Designing a minibinder for a gamma carbonic anhydrase family protein

The target is a gamma carbonic anhydrase family protein from Spirochaetota, with the sequence: MSKEYLANIHKTPNTEKAAYISPHAVIRGAVTLGQDVSVWHGAVLRGDMAPIEVGARSNIQDGAVLHVAENMPCIVGEEVTIGHGAIVHACTVGNRCLVGMGAIVLNGTVVGDECIIGAGTVIPGGKNIPPRSMVLGNPGKVTRAITDEEAIHLREQAYTYIALARETAIEERKGSL

The starting binder is: HEDEEEEEEPREELRERLEKARELREKLRSGGGDDEFSEVFLPHLEHIIERMERVLRRAEEDEEEEADD

In silico complex, binder last:
Amino acid sequence: MSKEYLANIHKTPNTEKAAYISPHAVIRGAVTLGQDVSVWHGAVLRGDMAPIEVGARSNIQDGAVLHVAENMPCIVGEEVTIGHGAIVHACTVGNRCLVGMGAIVLNGTVVGDECIIGAGTVIPGGKNIPPRSMVLGNPGKVTRAITDEEAIHLREQAYTYIALARETAIEERKGSL
Amino acid sequence: HEDEEEEEEPREELRERLEKARELREKLRSGGGDDEFSEVFLPHLEHIIERMERVLRRAEEDEEEEADD
């Protein structure tokens, strides 16, 4: 157990800028959420051995897991979609990426901006994925570049999640759920 | 720019985004839906469309209840 674990596990997550945090999410330790981030049902963000940072306007969907390793933080950029059940572990995901449902991104990997990681894809540790890559399979391989139109759709989805998050927060404040 | 005008009508923005999402869904389905992008993105699109529809339906139900009172 590292000294960072002991220091981080007792920190209060910095979540005041988030647009929505599900009451069924687990957020613990050194976690920082940017403006308009949303964290959905059953997601787990645990910043114990190193910190977790999630950039503005990103969404962490149902059942996703963000975790770290000793000296290996989890850094998620801005306007990123982390799909249902994805695992983002001790790695860096660039801006405006889509991490598909059930995808797994492992220790020390760096995913460049505007990438699509396909559903169920497993990216082993220590990889460098160029920006604008479509990555599929297990182990994940770059199959092509994404197009400008596809990149626009990724960004629009992130903004749509902000709108949804705000309405969901209002609805839950009224006690409708 | 102003004092929290971003609180105005987020429901109206959601309606606009729902229509755009529906149009994109139909475009992707019309392309056969079997390319790499459609395979990854359609499930996310279907999911967020369903969530937006559910939220907007509850808002309409609340308005109808208030109108009846």

All structures and effects of sequence changes here are inferred by computation, not measured.

1. What does replacing two binder residues, L24Y and F37H, do to the strength of the complex? Nothing notable is predicted, so the starting design stays. Tyr24 keeps leucine's packing on the target's His153 and adds a hydrogen bond to Glu149. His37 hydrogen-bonds to the target's Glu150 but gives up phenylalanine's packing on Ile116 and His153. Polar gains may offset lost packing.

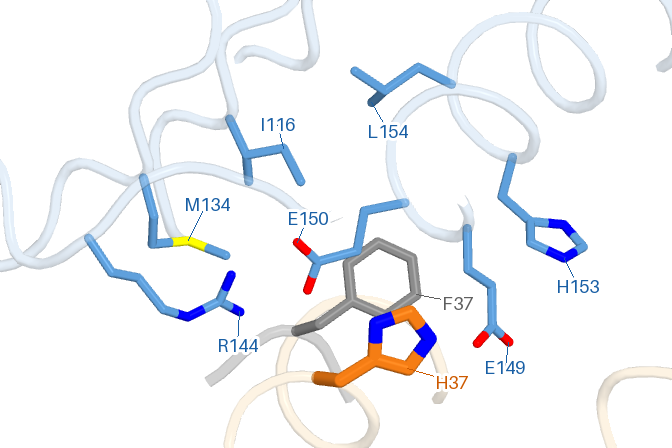
F37H near the target's Ile116, Glu150 and His153, with the old side chain gray, the new one orange and target residues blue. Here and below, any dashes link polar atoms that lie close in one sampled model; the discussion ignores those that don't recur across predictions.

2. How do F41D and P43L affect binding strength? Predicted strength falls sharply, and both are dropped. In the binder's second helix, Phe41 lies against the target's Leu98, His153, Leu154 and Gln157, and Pro43 against Met101. The variant cannot be placed reliably, so its contacts are unknown. Burying a charged aspartate among leucines is plausibly costly, though Leu43 may contribute.

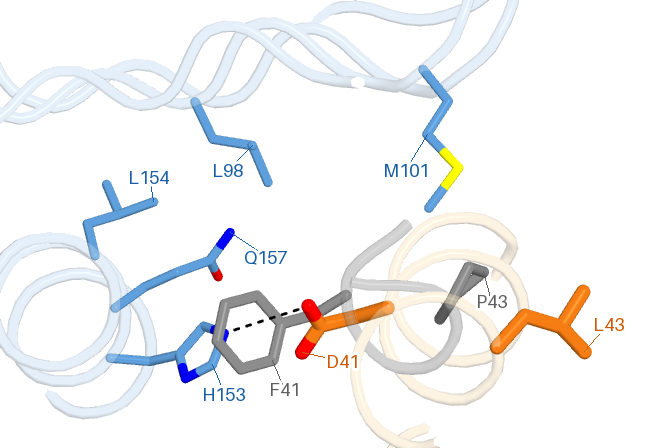
F41D and P43L beside the target's Leu98, Met101, His153, Leu154 and Gln157.

3. Does the H44R and I48A variant improve binding? No, it is a large predicted regression and is discarded. The binder's His44 rests on the target's Leu98 and Met101, and its Ile48 on Tyr161 and Leu164. Again no trustworthy pose emerges. Arginine may be too long for its site, or alanine too small to cover a hydrophobic patch.

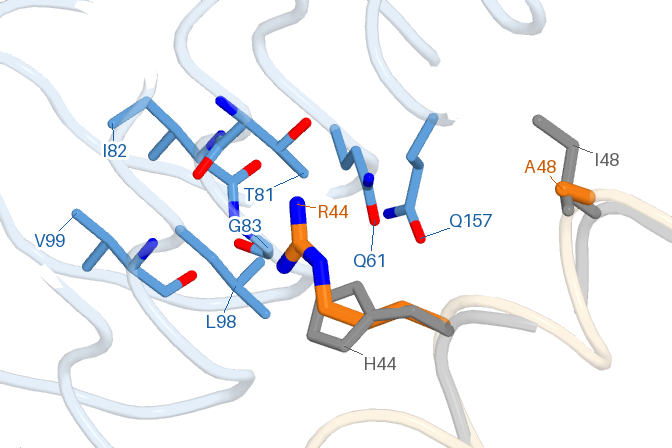
The H44R and I48A variant laid onto the earlier design's pose, near the target's Gln61, Leu98 and Gln157.

4. What do R11K and F37R do to the complex? They are predicted to weaken it, and neither is kept. In the binder's first helix, Arg11 forms a salt bridge with the target's Glu167, whereas Lys11 offers only packing and a backbone hydrogen bond. Arg37 pairs with the target's Glu149 but leaves Ile116 and His153. The new charge pair apparently cannot repay these losses.

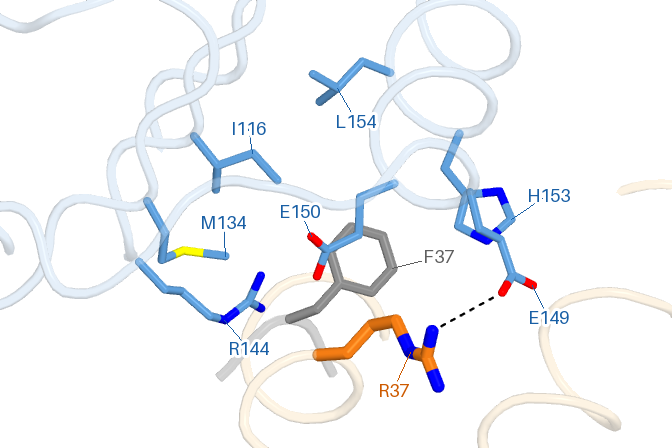
F37R among the target's Ile116, Glu149, Glu150 and His153.

5. What is the impact of L14E and L24K? Predicted binding strength drops steeply, so the starting design remains. The binder's Leu14 nestles against the target's Ala163, Leu164 and Glu167; Glu14 touches only Glu167, bringing like charges together. Lys24 retains the contact with the target's His153 and adds a salt bridge to Glu156, which makes Glu14 the likelier cause.

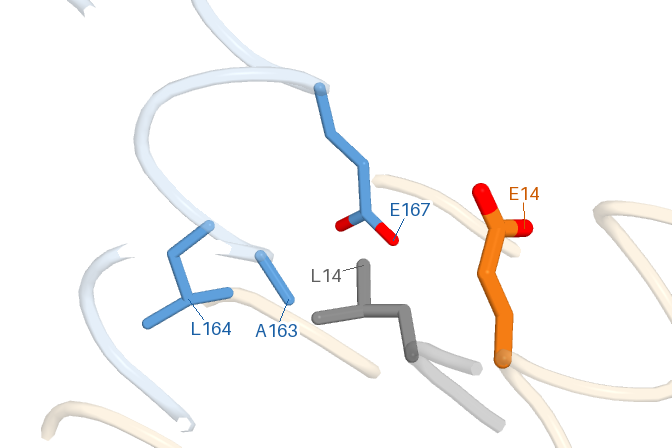
L14E facing the target's Ala163, Leu164 and Glu167.

6. Is the R17L and H44Y variant an improvement? No, it is predicted to bind far worse and is set aside. The binder's Arg17 pairs with the target's Glu156, packs on Tyr159 and Thr160, and hydrogen-bonds to Thr160. Leu17 keeps only the Thr160 packing. Tyr44 still touches the target's Leu98 and Met101, but the binder's Pro43 loses Met101. Lost polar bonding at 17 or extra bulk at 44 could be responsible.

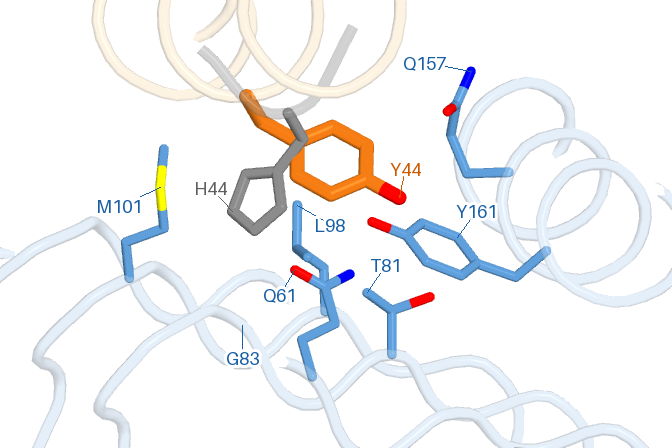
H44Y near the target's Gln61, Leu98, Met101 and Gln157.

7. What do R11L and E36Y do to the strength of the complex? They lower it in the prediction and are not retained. Leu11 still touches the target's Glu167, and Tyr36 still packs on Leu136. Being uncharged, however, neither preserves the original salt bridge, from binder Arg11 to target Glu167 or from binder Glu36 to target Arg144. Either loss may matter.

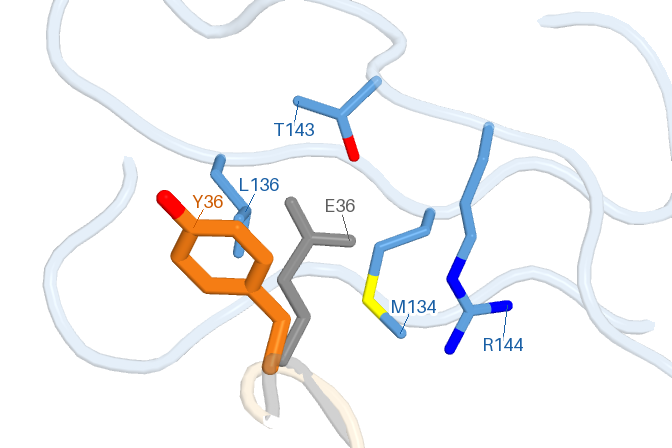
E36Y beside the target's Met134, Leu136 and Arg144.

8. How does binding respond to R11K and M52H? Its predicted strength decreases, and the starting design stands. This time Lys11 has no lasting contact with the target, so the Glu167 salt bridge is again missing. His52 touches the target's Leu164, whereas methionine touches Thr160, and the binder's Leu14 loses Ala163 and Leu164. The first helix may be seated less well.

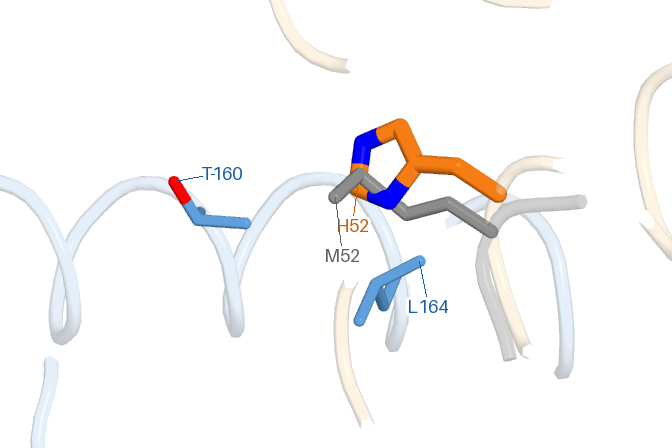
M52H next to the target's Thr160 and Leu164.

9. Does the F41M and D62R variant bind better? Yes, it is a predicted improvement and becomes the best design so far. The binder's Asp62 has no stable partner, but Arg62 forms a salt bridge with the target's Glu171 and packs on Lys174, despite their like charges. Met41 stays hydrophobic yet only grazes the target's Leu98, Leu154 and Gln157. The new bridge is the likelier benefit, though neither replacement is tested alone.

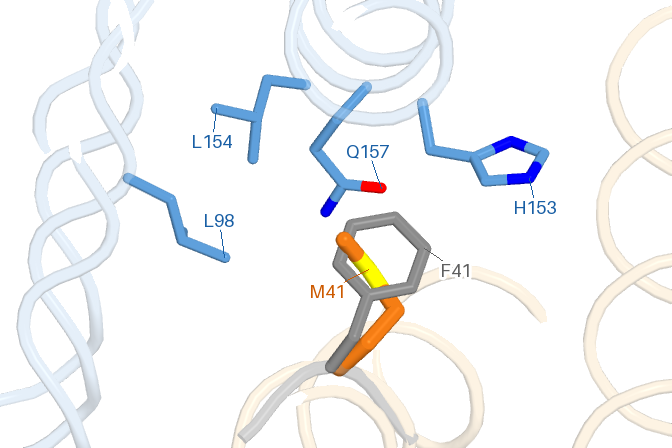
F41M near the target's Leu98, His153, Leu154 and Gln157.

10. What do E13M and E36D do to this complex? Its predicted strength hardly moves, so neither is adopted. Met13 packs on the target's Ala163, which glutamate only brushes. The shorter Asp36 loses the target's Leu136 and sits near the like-charged Glu150, but preserves the Met134 contact and Arg144 salt bridge. Charge may matter more here than length.

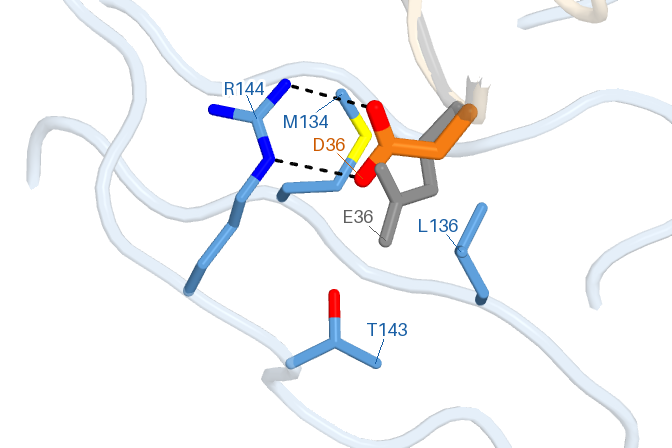
E36D alongside the target's Met134, Leu136 and Arg144.

11. What effect do R11V and E36I have on binding strength? A large decrease is predicted, and both are rejected. Val11 trades arginine's packing and salt bridge with the target's Glu167 for a backbone hydrogen bond. Ile36 covers the target's Met134 and Leu136 but cannot pair with Arg144. As in variant 7, hydrophobic side chains seem poor substitutes for this pair of charges.

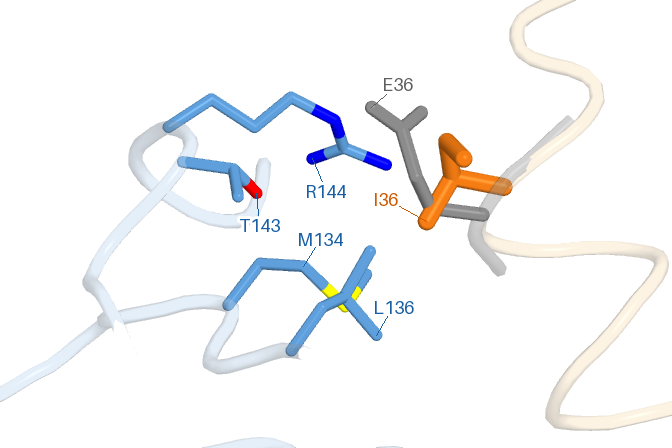
E36I against the target's Met134, Leu136 and Arg144.

12. Does the R17H and H44Q variant represent an improvement? Yes, predicted binding is stronger, and this is now the best design so far. His17 gives up the salt bridge to the target's Glu156, but keeps Tyr159 and Thr160, adds Ala163, and restores a Thr160 hydrogen bond lost in variant 9. Gln44 preserves histidine's packing on the target's Leu98 and Met101 while its amide hydrogen-bonds to Gln61 and Gln157. Both sites seem to suit packing combined with hydrogen bonding.

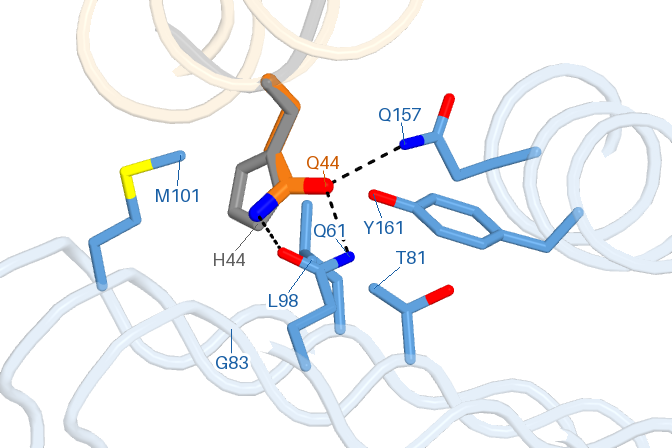
H44Q among the target's Gln61, Leu98, Met101 and Gln157.

13. What do E7H and H47S do to the strength of the complex? Little changes in the prediction, and neither is carried forward. His7 keeps glutamate's packing on the target's Ile170 but loses the contact and salt bridge with Lys174. Ser47 hydrogen-bonds to the target's His84 as histidine does, without the packing. The lost contacts appear dispensable.

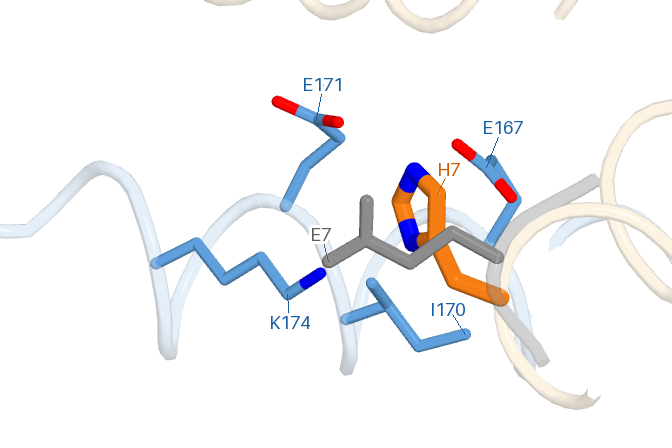
E7H near the target's Ile170 and Lys174.

14. What is the impact of P10V and R58K? Predicted binding strength increases, making this the best design so far. The binder's Pro10 touches only the target's Ile170, while Val10 also packs on Arg166 and Glu167. Lys58 lies against the target's Leu177, whereas arginine only skims Glu171. Added packing from either helix could explain the gain.

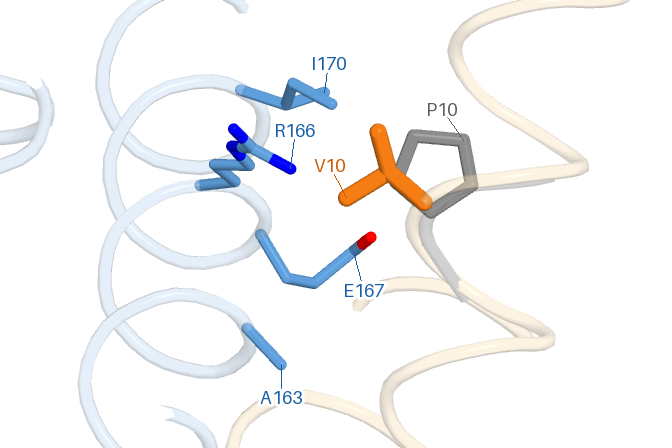
P10V beside the target's Arg166, Glu167 and Ile170.

15. Does the E7H and E36D variant improve binding? No, it is predicted to be neither better nor worse, and is not kept. His7 stays on the target's Ile170 and exchanges the Lys174 salt bridge for a hydrogen bond to Arg173. Asp36 again loses the target's Leu136 and approaches Glu150, while holding Met134 and Arg144. Both positions seem to tolerate these exchanges.

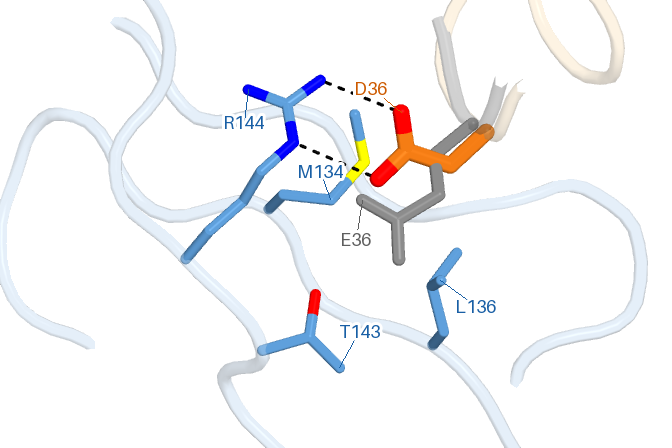
E36D close to the target's Met134, Leu136 and Arg144.

The best design overall is variant 14, which carries P10V, R17H, F41M, H44Q, R58K and D62R and is predicted to bind far better than the start. Its sequence is: HEDEEEEEEVREELREHLEKARELREKLRSGGGDDEFSEVMLPQLEHIIERMERVLRKAEEREEEEADD

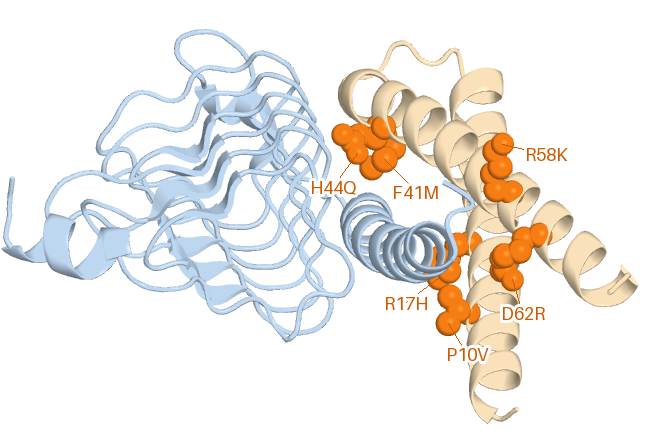
The whole final complex, with the target pale blue, the binder pale orange and side chains that differ from the start as orange spheres.

What does this target want from a binder? Since replacements come in pairs, each preference is an inference. The predictions favor hydrophobic residues through the middle of the interface: binder Leu14 and Ile48 around the target's Leu164, Phe37 and Val40 on Ile116, and Val10 on Ile170. They favor polar side chains that also pack, with binder His17 at the target's Thr160 and Gln44 between Gln61 and Gln157. Toward the edges, they favor an acid at binder position 36 for the target's Arg144, Arg62 for its Glu171, and Lys58 against its Leu177.

Binder Arg11 seems worth keeping: every variant replacing it is predicted to bind worse, although in the final model it only packs on the target's Glu167. Binder positions 7 and 47 look more forgiving. The predictions argue against acids at binder positions 14 and 41, hydrophobic residues at 11 and 36, arginine at 37, histidine at 52, and bulky residues at 44 combined with leucine at 17 or alanine at 48.